Side-chain substitutions in a nanobody against a bacterial four-helix bundle

The target is a bacterial four-helix bundle protein, or possibly one domain of it, with the sequence MLKDLHERVPKFSKQYKYLLGEKMLGCCAECIVLINQISTERENEKRIVYVSEISINISKLLTYVRVANELHQLGKENAYFFLSEKILDILNQTENWKKFLQKR

The starting binder is a nanobody of 119 residues, with the sequence QVQLVESGGGLVQAGGSLRLSCGASGTITSFDDFGWYRQASGKQRELVASILSSGTTYYADSVKGRFTISRDNAKNTVYLQMNSLKPEDTAVYYCKAIVFSDTYIRSYWGQGTQVTVSS

The two are predicted to dock like this:
Amino acid sequence: MLKDLHERVPKFSKQYKYLLGEKMLGCCAECIVLINQISTERENEKRIVYVSEISINISKLLTYVRVANELHQLGKENAYFFLSEKILDILNQTENWKKFLQKR
Amino acid sequence: QVQLVESGGGLVQAGGSLRLSCGASGTITSFDDFGWYRQASGKQRELVASILSSGTTYYADSVKGRFTISRDNAKNTVYLQMNSLKPEDTAVYYCKAIVFSDTYIRSYWGQGTQVTVSS
Repeated sequence: MLKDLHERVPKFSKQYKYLLGEKMLGCCAECIVLINQISTERENEKRIVYVSEISINISKLLTYVRVANELHQLGKENAYFFLSEKILDILNQTENWKKFLQKR
Repeated sequence: QVQLVESGGGLVQAGGSLRLSCGASGTITSFDDFGWYRQASGKQRELVASILSSGTTYYADSVKGRFTISRDNAKNTVYLQMNSLKPEDTAVYYCKAIVFSDTYIRSYWGQGTQVTVSS
């Protein structure tokens, strides 16, 4: 996902890089931060909170990708459905991770 | 929960036309996005056309100018008008929706409808 966005965001028009592209990359960066926090966290309840925050950021990312598509920023081929499949797969994996932690 | 039901498939002669329908039921809102995919025997499923709640459309190069996607938000139904059909359009056609709700974002697939184009 981050690689796909890294390839596409630089092609945005200048104004949309600041308004939208940076928000999209920010969601990815926040997920990386949360993953690192989980790796050092011993309390399962806190791990569940961090995984839930990852889900929120992934959902925001999909929303930003949809807006980018509506503003014709994803290039000439329609990448929205391609990116959405990857994002939804990550979201499903994140939800499975949460369920695993809730069981212990 | 959302259910998608495709209809309108069948056997048609090359050069003919078919109109596929995808009826959506359940917790679908007017902001949901739809896509039509197809899968020919032995091939990967491919996106053929899509329509967003805004009306924005996309078409694969192989169908541009021949296929038209449209939606009827009042009926929660998406259509694929397929004109100038060719034998290579033979496939199972699937409807996909991306559903946006207050608490989740999910995708759903229909069961598929067979389209067969004879030479």

The site is a helical surface formed by target residues between S52 and E95, where nonpolar side chains lie among polar and charged ones. Numbering runs sequentially along each chain and follows no antibody scheme. All structures and binding effects here are computed, not measured in a laboratory. Substitutions are always in the binder, and each design is compared with the reference, the best design so far. The first reference is the starting nanobody, which has no reliably modelled placement on the target.

The first design changes G to D at position 35 in CDR1 and S to Y at position 107 in CDR3. The predicted effect is unfavorable for binding. The pair adds a negative charge and an aromatic ring, but the binder's placement stays uncertain, so no contact explains the result.

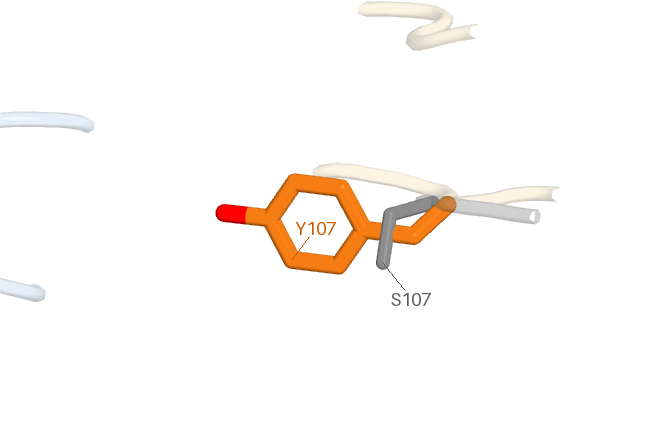
S to Y at position 107, with the old binder laid onto the new pose and no target residue near enough to draw; close-ups show old side chains in gray, new ones in orange and target residues in blue. The close-ups each come from a single predicted structure, whose polar contacts are dashed; the text follows the consensus of the predictions, so the two can differ.

With K to H at position 96 in CDR3, the modelled complex seems more loosely bound. A long, positively charged side chain gives way to a shorter, mostly neutral ring, again with no trustworthy contacts to compare.

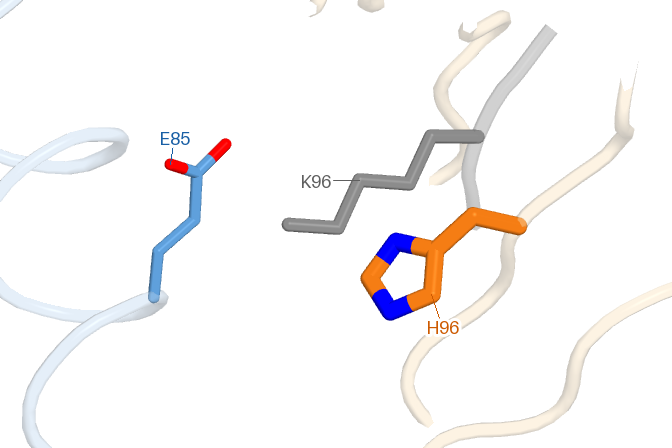
K to H at position 96, with target E85.

Judged against the reference, a design with F to P at position 34 in CDR1 has a looser predicted hold. Proline removes an aromatic ring and constrains the backbone, though without a settled pose the cause remains open.

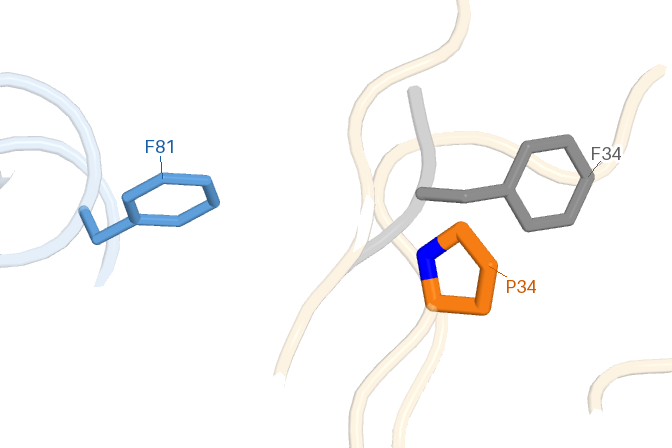
F to P at position 34, with target F81.

Changing S to R at position 50 in CDR2 and I to V at position 105 in CDR3 is predicted to make the binder more potent. A defined interface now appears. Binder R50 lies against target F81, hydrogen bonds to S84 and forms a salt bridge with E85. Arginine suits this patch because its long stem can cover a ring while its charged tip reaches polar partners. Binder V105 rests on target S59 and L62, and its backbone hydrogen bonds to S59. This design cannot divide the credit between the substitutions, and both enter the reference.

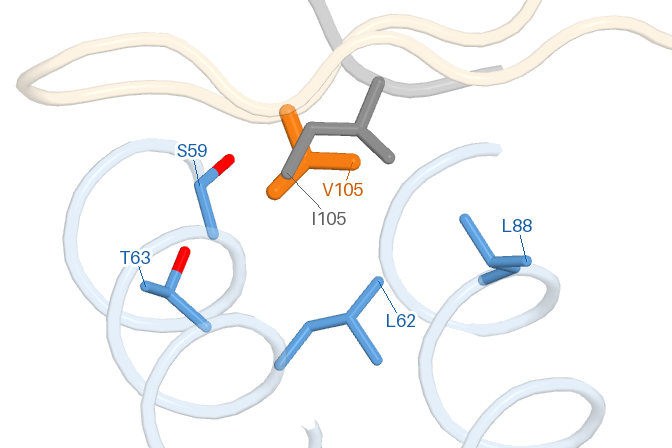
I to V at position 105, with target S59, L62, T63 and L88.

For F to M at position 100 in CDR3, predicted affinity declines from the reference. Binder F100 lies across target L62, T63 and R66, whereas methionine keeps L62 and R66 but misses T63. Elsewhere, target F81 trades its packing with binder R50 and L52 for L47, and binder Y58 gains contacts with target N69 and Y80. A flexible chain may seat the loop less well than a flat ring.

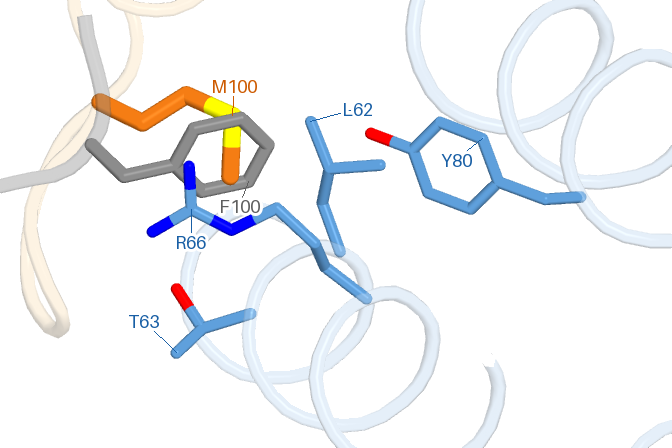
F to M at position 100, with target L62, T63, R66 and Y80.

The substitution of F to H at position 100 is predicted to be strongly unfavorable for binding. The model no longer places the binder reliably. Histidine is aromatic but smaller and more polar, and probably a poor cover for target L62 and the stem of R66.

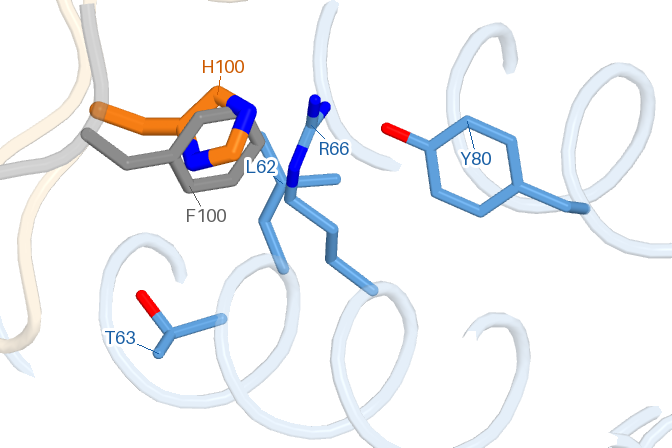
F to H at position 100, with target L62, T63, R66 and Y80.

With R to S at position 50 and I to V at position 98 in CDR3, the modelled complex seems far more loosely bound. The pose becomes uncertain. Binder I98 only grazes target L88 in the reference, so losing arginine's hold on target F81, S84 and E85 is the likelier cause, although the two are not separated here.

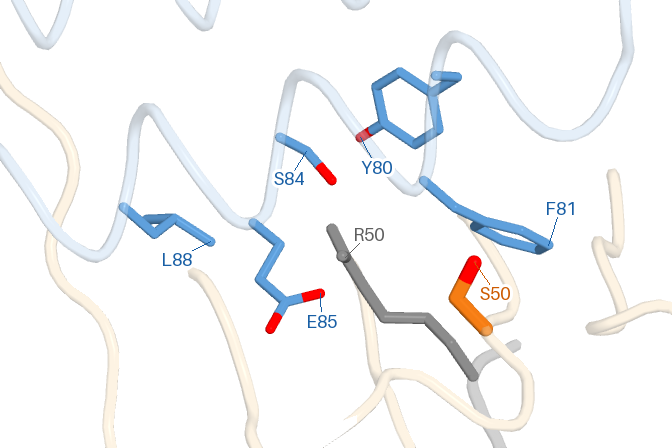
R to S at position 50, with target Y80, F81, S84, E85 and L88.

A design with F to M at position 100 and V to L at position 105 has a much looser predicted hold than the reference. Methionine alone preserves a defined pose, but this pair does not. The longer leucine may therefore fit poorly where valine meets target S59 and L62, at least alongside M100.

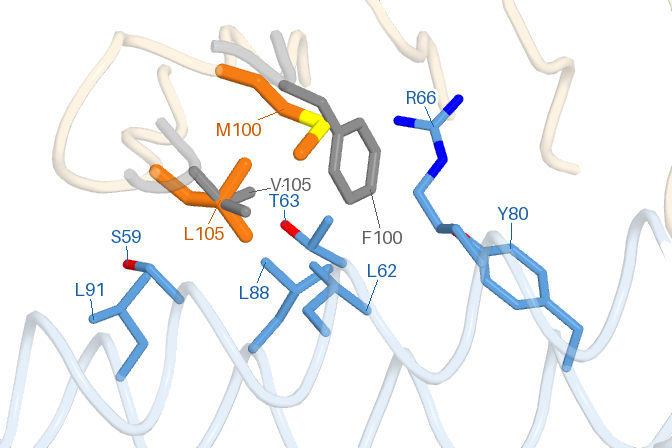
V to L at position 105 and F to M at position 100, with target S59, L62, T63, R66, Y80, L88 and L91.

Changing F to N at position 100 is expected to leave the binder far less potent. No dependable pose remains. Like histidine, the small polar amide presumably offers too little nonpolar surface to replace phenylalanine against target L62, T63 and R66.

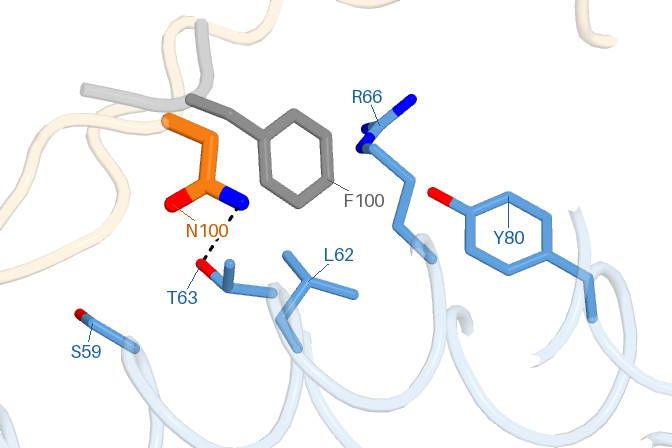
F to N at position 100, with target S59, L62, T63, R66 and Y80.

For Y to G at position 58 in CDR2, computed affinity falls below that of the reference. The tyrosine packs against target N78 and F81, which glycine hardly reaches, so lost surface probably accounts for the decline. The salt bridge with target R66 also passes from binder D32 to D33, and binder L47 leaves target E85.

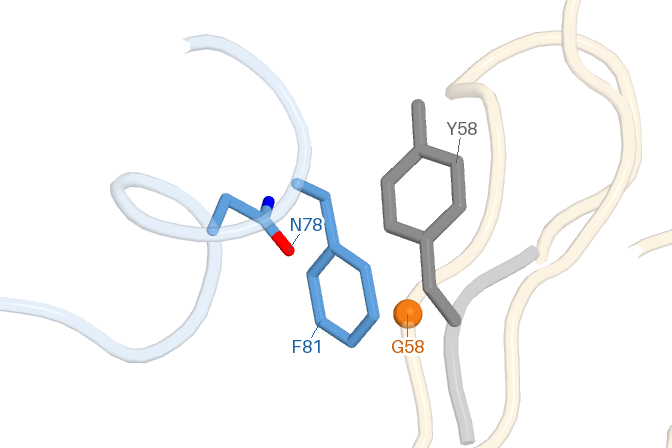
Y to G at position 58, with target N78 and F81.

Combining R to I at position 50 with T to N at position 56 in CDR2 is predicted to be highly unfavorable for binding. The binder's placement becomes unreliable. Both original residues touch target F81, and isoleucine cannot supply arginine's bonds to target S84 and E85, but either substitution could contribute.

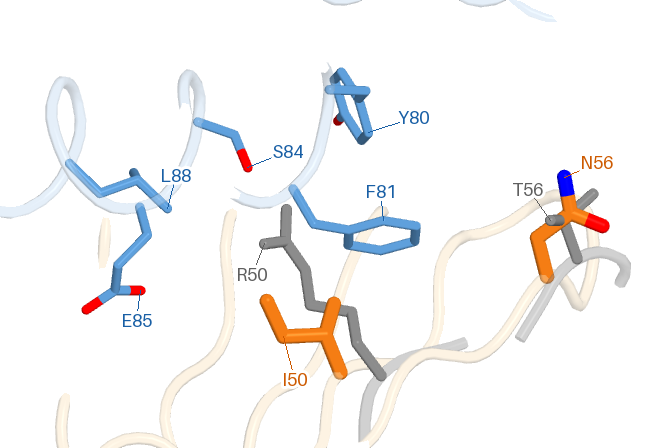
R to I at position 50 and T to N at position 56, with target Y80, F81, S84, E85 and L88.

With S to Q at position 107, the modelled complex seems more tightly bound. The serine has no lasting target contact, while the longer glutamine packs against target L88 and hydrogen bonds to its backbone. Binder I98, T103 and V105 also gain packing on target L88, I56 and L91, respectively. These gains apparently outweigh the loss of a hydrogen bond from binder D33 to target Y80 and a salt bridge from binder K96 to target E85. Q107 joins the reference.

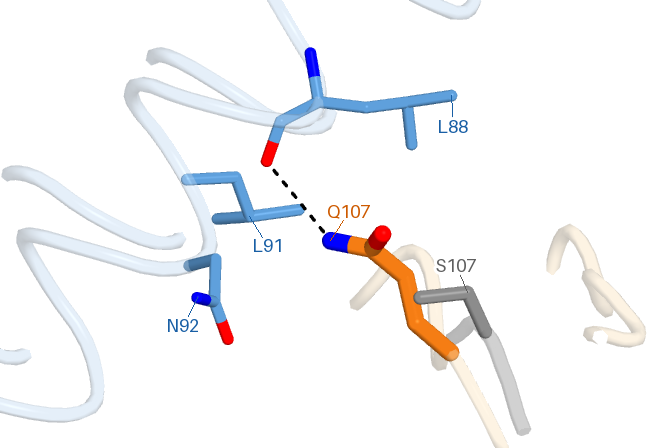
S to Q at position 107, with target L88, L91 and N92.

Against this reference, a design with R to V at position 50 and F to E at position 100 has a far looser predicted hold. The pose is no longer well defined. Valine cannot form a salt bridge with target E85, and glutamate puts a charge where a ring covers target L62 and R66. Any attraction to R66 does not rescue the pair.

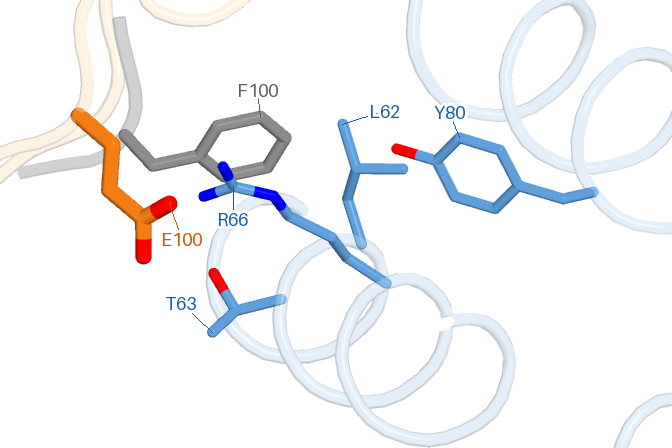
F to E at position 100, with the variant laid onto the earlier design's pose and target L62, T63, R66 and Y80 drawn.

Changing D to V at position 32 in CDR1 and F to R at position 100 is predicted to make the binder less potent. Valine loses the aspartate's salt bridge to target R66, although binder D33 forms one instead. Binder R100 still packs against R66, but brings like charges together and gives up target L62. Packing by binder L52, Y58 and T103 also thins. Repulsion and lost nonpolar contact may both matter.

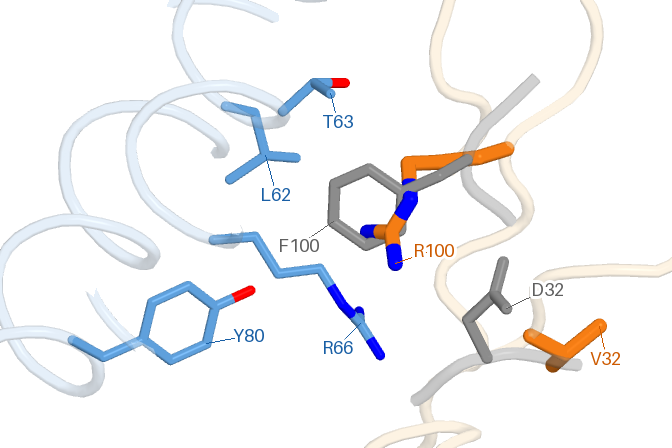
F to R at position 100 and D to V at position 32, with target L62, T63, R66 and Y80.

For R to S at position 50 alone, predicted affinity drops sharply from the reference. Serine is uncharged and too short to span target F81, S84 and E85, and the binder loses its defined placement. This design isolates the importance of R50, since V105 and Q107 remain and cannot compensate.

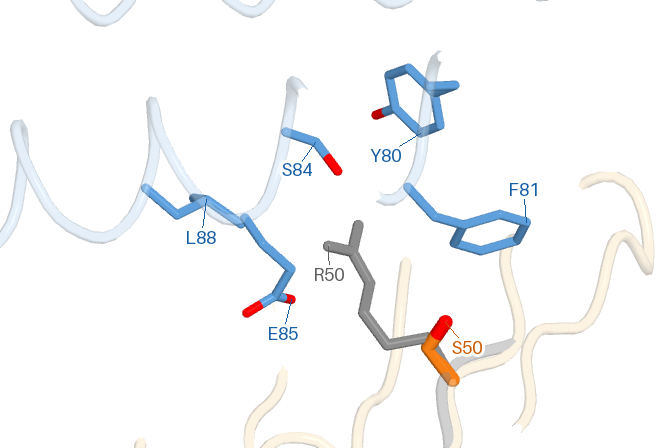
R to S at position 50, with the variant laid onto the earlier design's pose and target Y80, F81, S84, E85 and L88 drawn.

Pairing L to F at position 52 in CDR2 with V to I at position 105 has a strongly unfavorable predicted effect on binding. In the reference, binder L52 meets target Y80 and F81, and V105 meets target S59, L62 and L91. Both replacements are larger and the pose becomes uncertain, which suggests crowding at one or both positions.

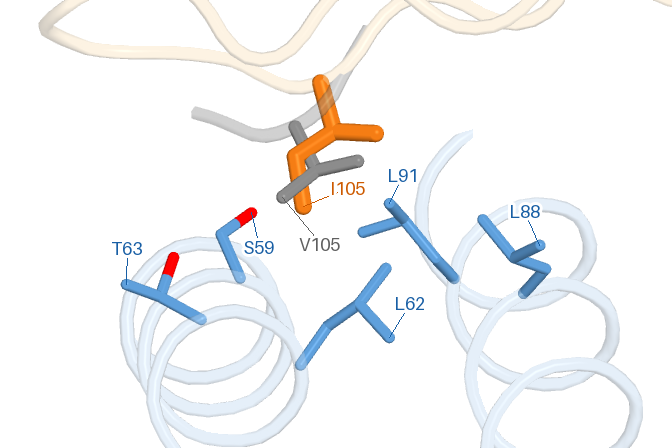
V to I at position 105, with target S59, L62, T63, L88 and L91.

With L to I at position 52 and S to G at position 101 in CDR3, the modelled complex seems much more tightly bound. Isoleucine keeps leucine's packing on target F81 but not on Y80, and neither residue at position 101 has a persistent target contact. The contacts thus do not explain the gain. Glycine may let the loop bend more easily, or isoleucine may fit better, but neither is tested alone. Both are kept.

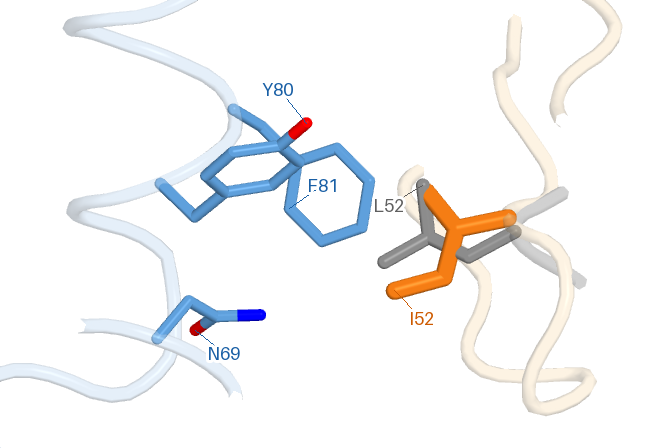
L to I at position 52, with target N69, Y80 and F81.

This design is the best overall, with a confidently modelled interface and far better predicted binding than the start. It carries the substitutions to R50, I52, G101, V105 and Q107, and its sequence is QVQLVESGGGLVQAGGSLRLSCGASGTITSFDDFGWYRQASGKQRELVARIISSGTTYYADSVKGRFTISRDNAKNTVYLQMNSLKPEDTAVYYCKAIVFGDTYVRQYWGQGTQVTVSS

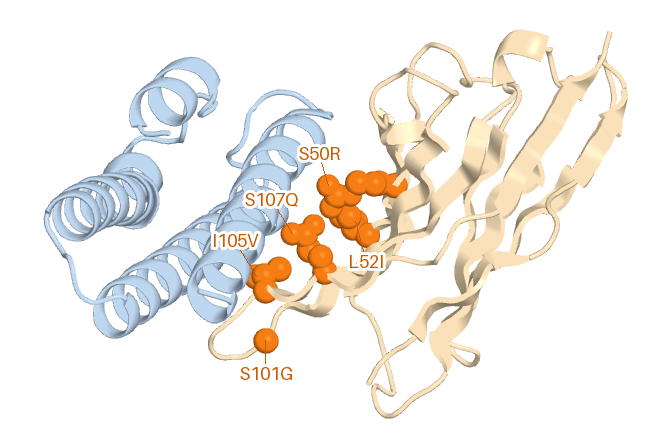
The final complex, with the target in pale blue, the binder in pale orange and side chains that differ from the start as orange spheres.

The predictions favor a binder that engages both the F81 and L62 patches of this target. At the first, binder position 50 calls for a long, positive arginine that reaches target F81, S84 and E85. Binder I52, T56 and the aromatic Y58 add packing around F81, while framework residues Y37 and L47 meet E85. At the second, position 100 favors a broad, nonpolar phenylalanine across target L62, T63 and R66, with the acidic binder D32 and the polar S53 also bonding to R66.

Further along CDR3, the predictions favor a compact valine at position 105 against target S59, L62 and L91, and a glutamine at position 107 long enough to reach the backbone of target L88. Binder I98 adds packing on L88, T103 and Y104 cover target I56, and G101 is favored in company with I52. The substitutions to avoid are short, uncharged residues at position 50, polar or charged ones at position 100, and removal of the ring at position 58. Extra bulk at positions 52 and 105 also looks unfavorable, though that evidence comes only from paired substitutions.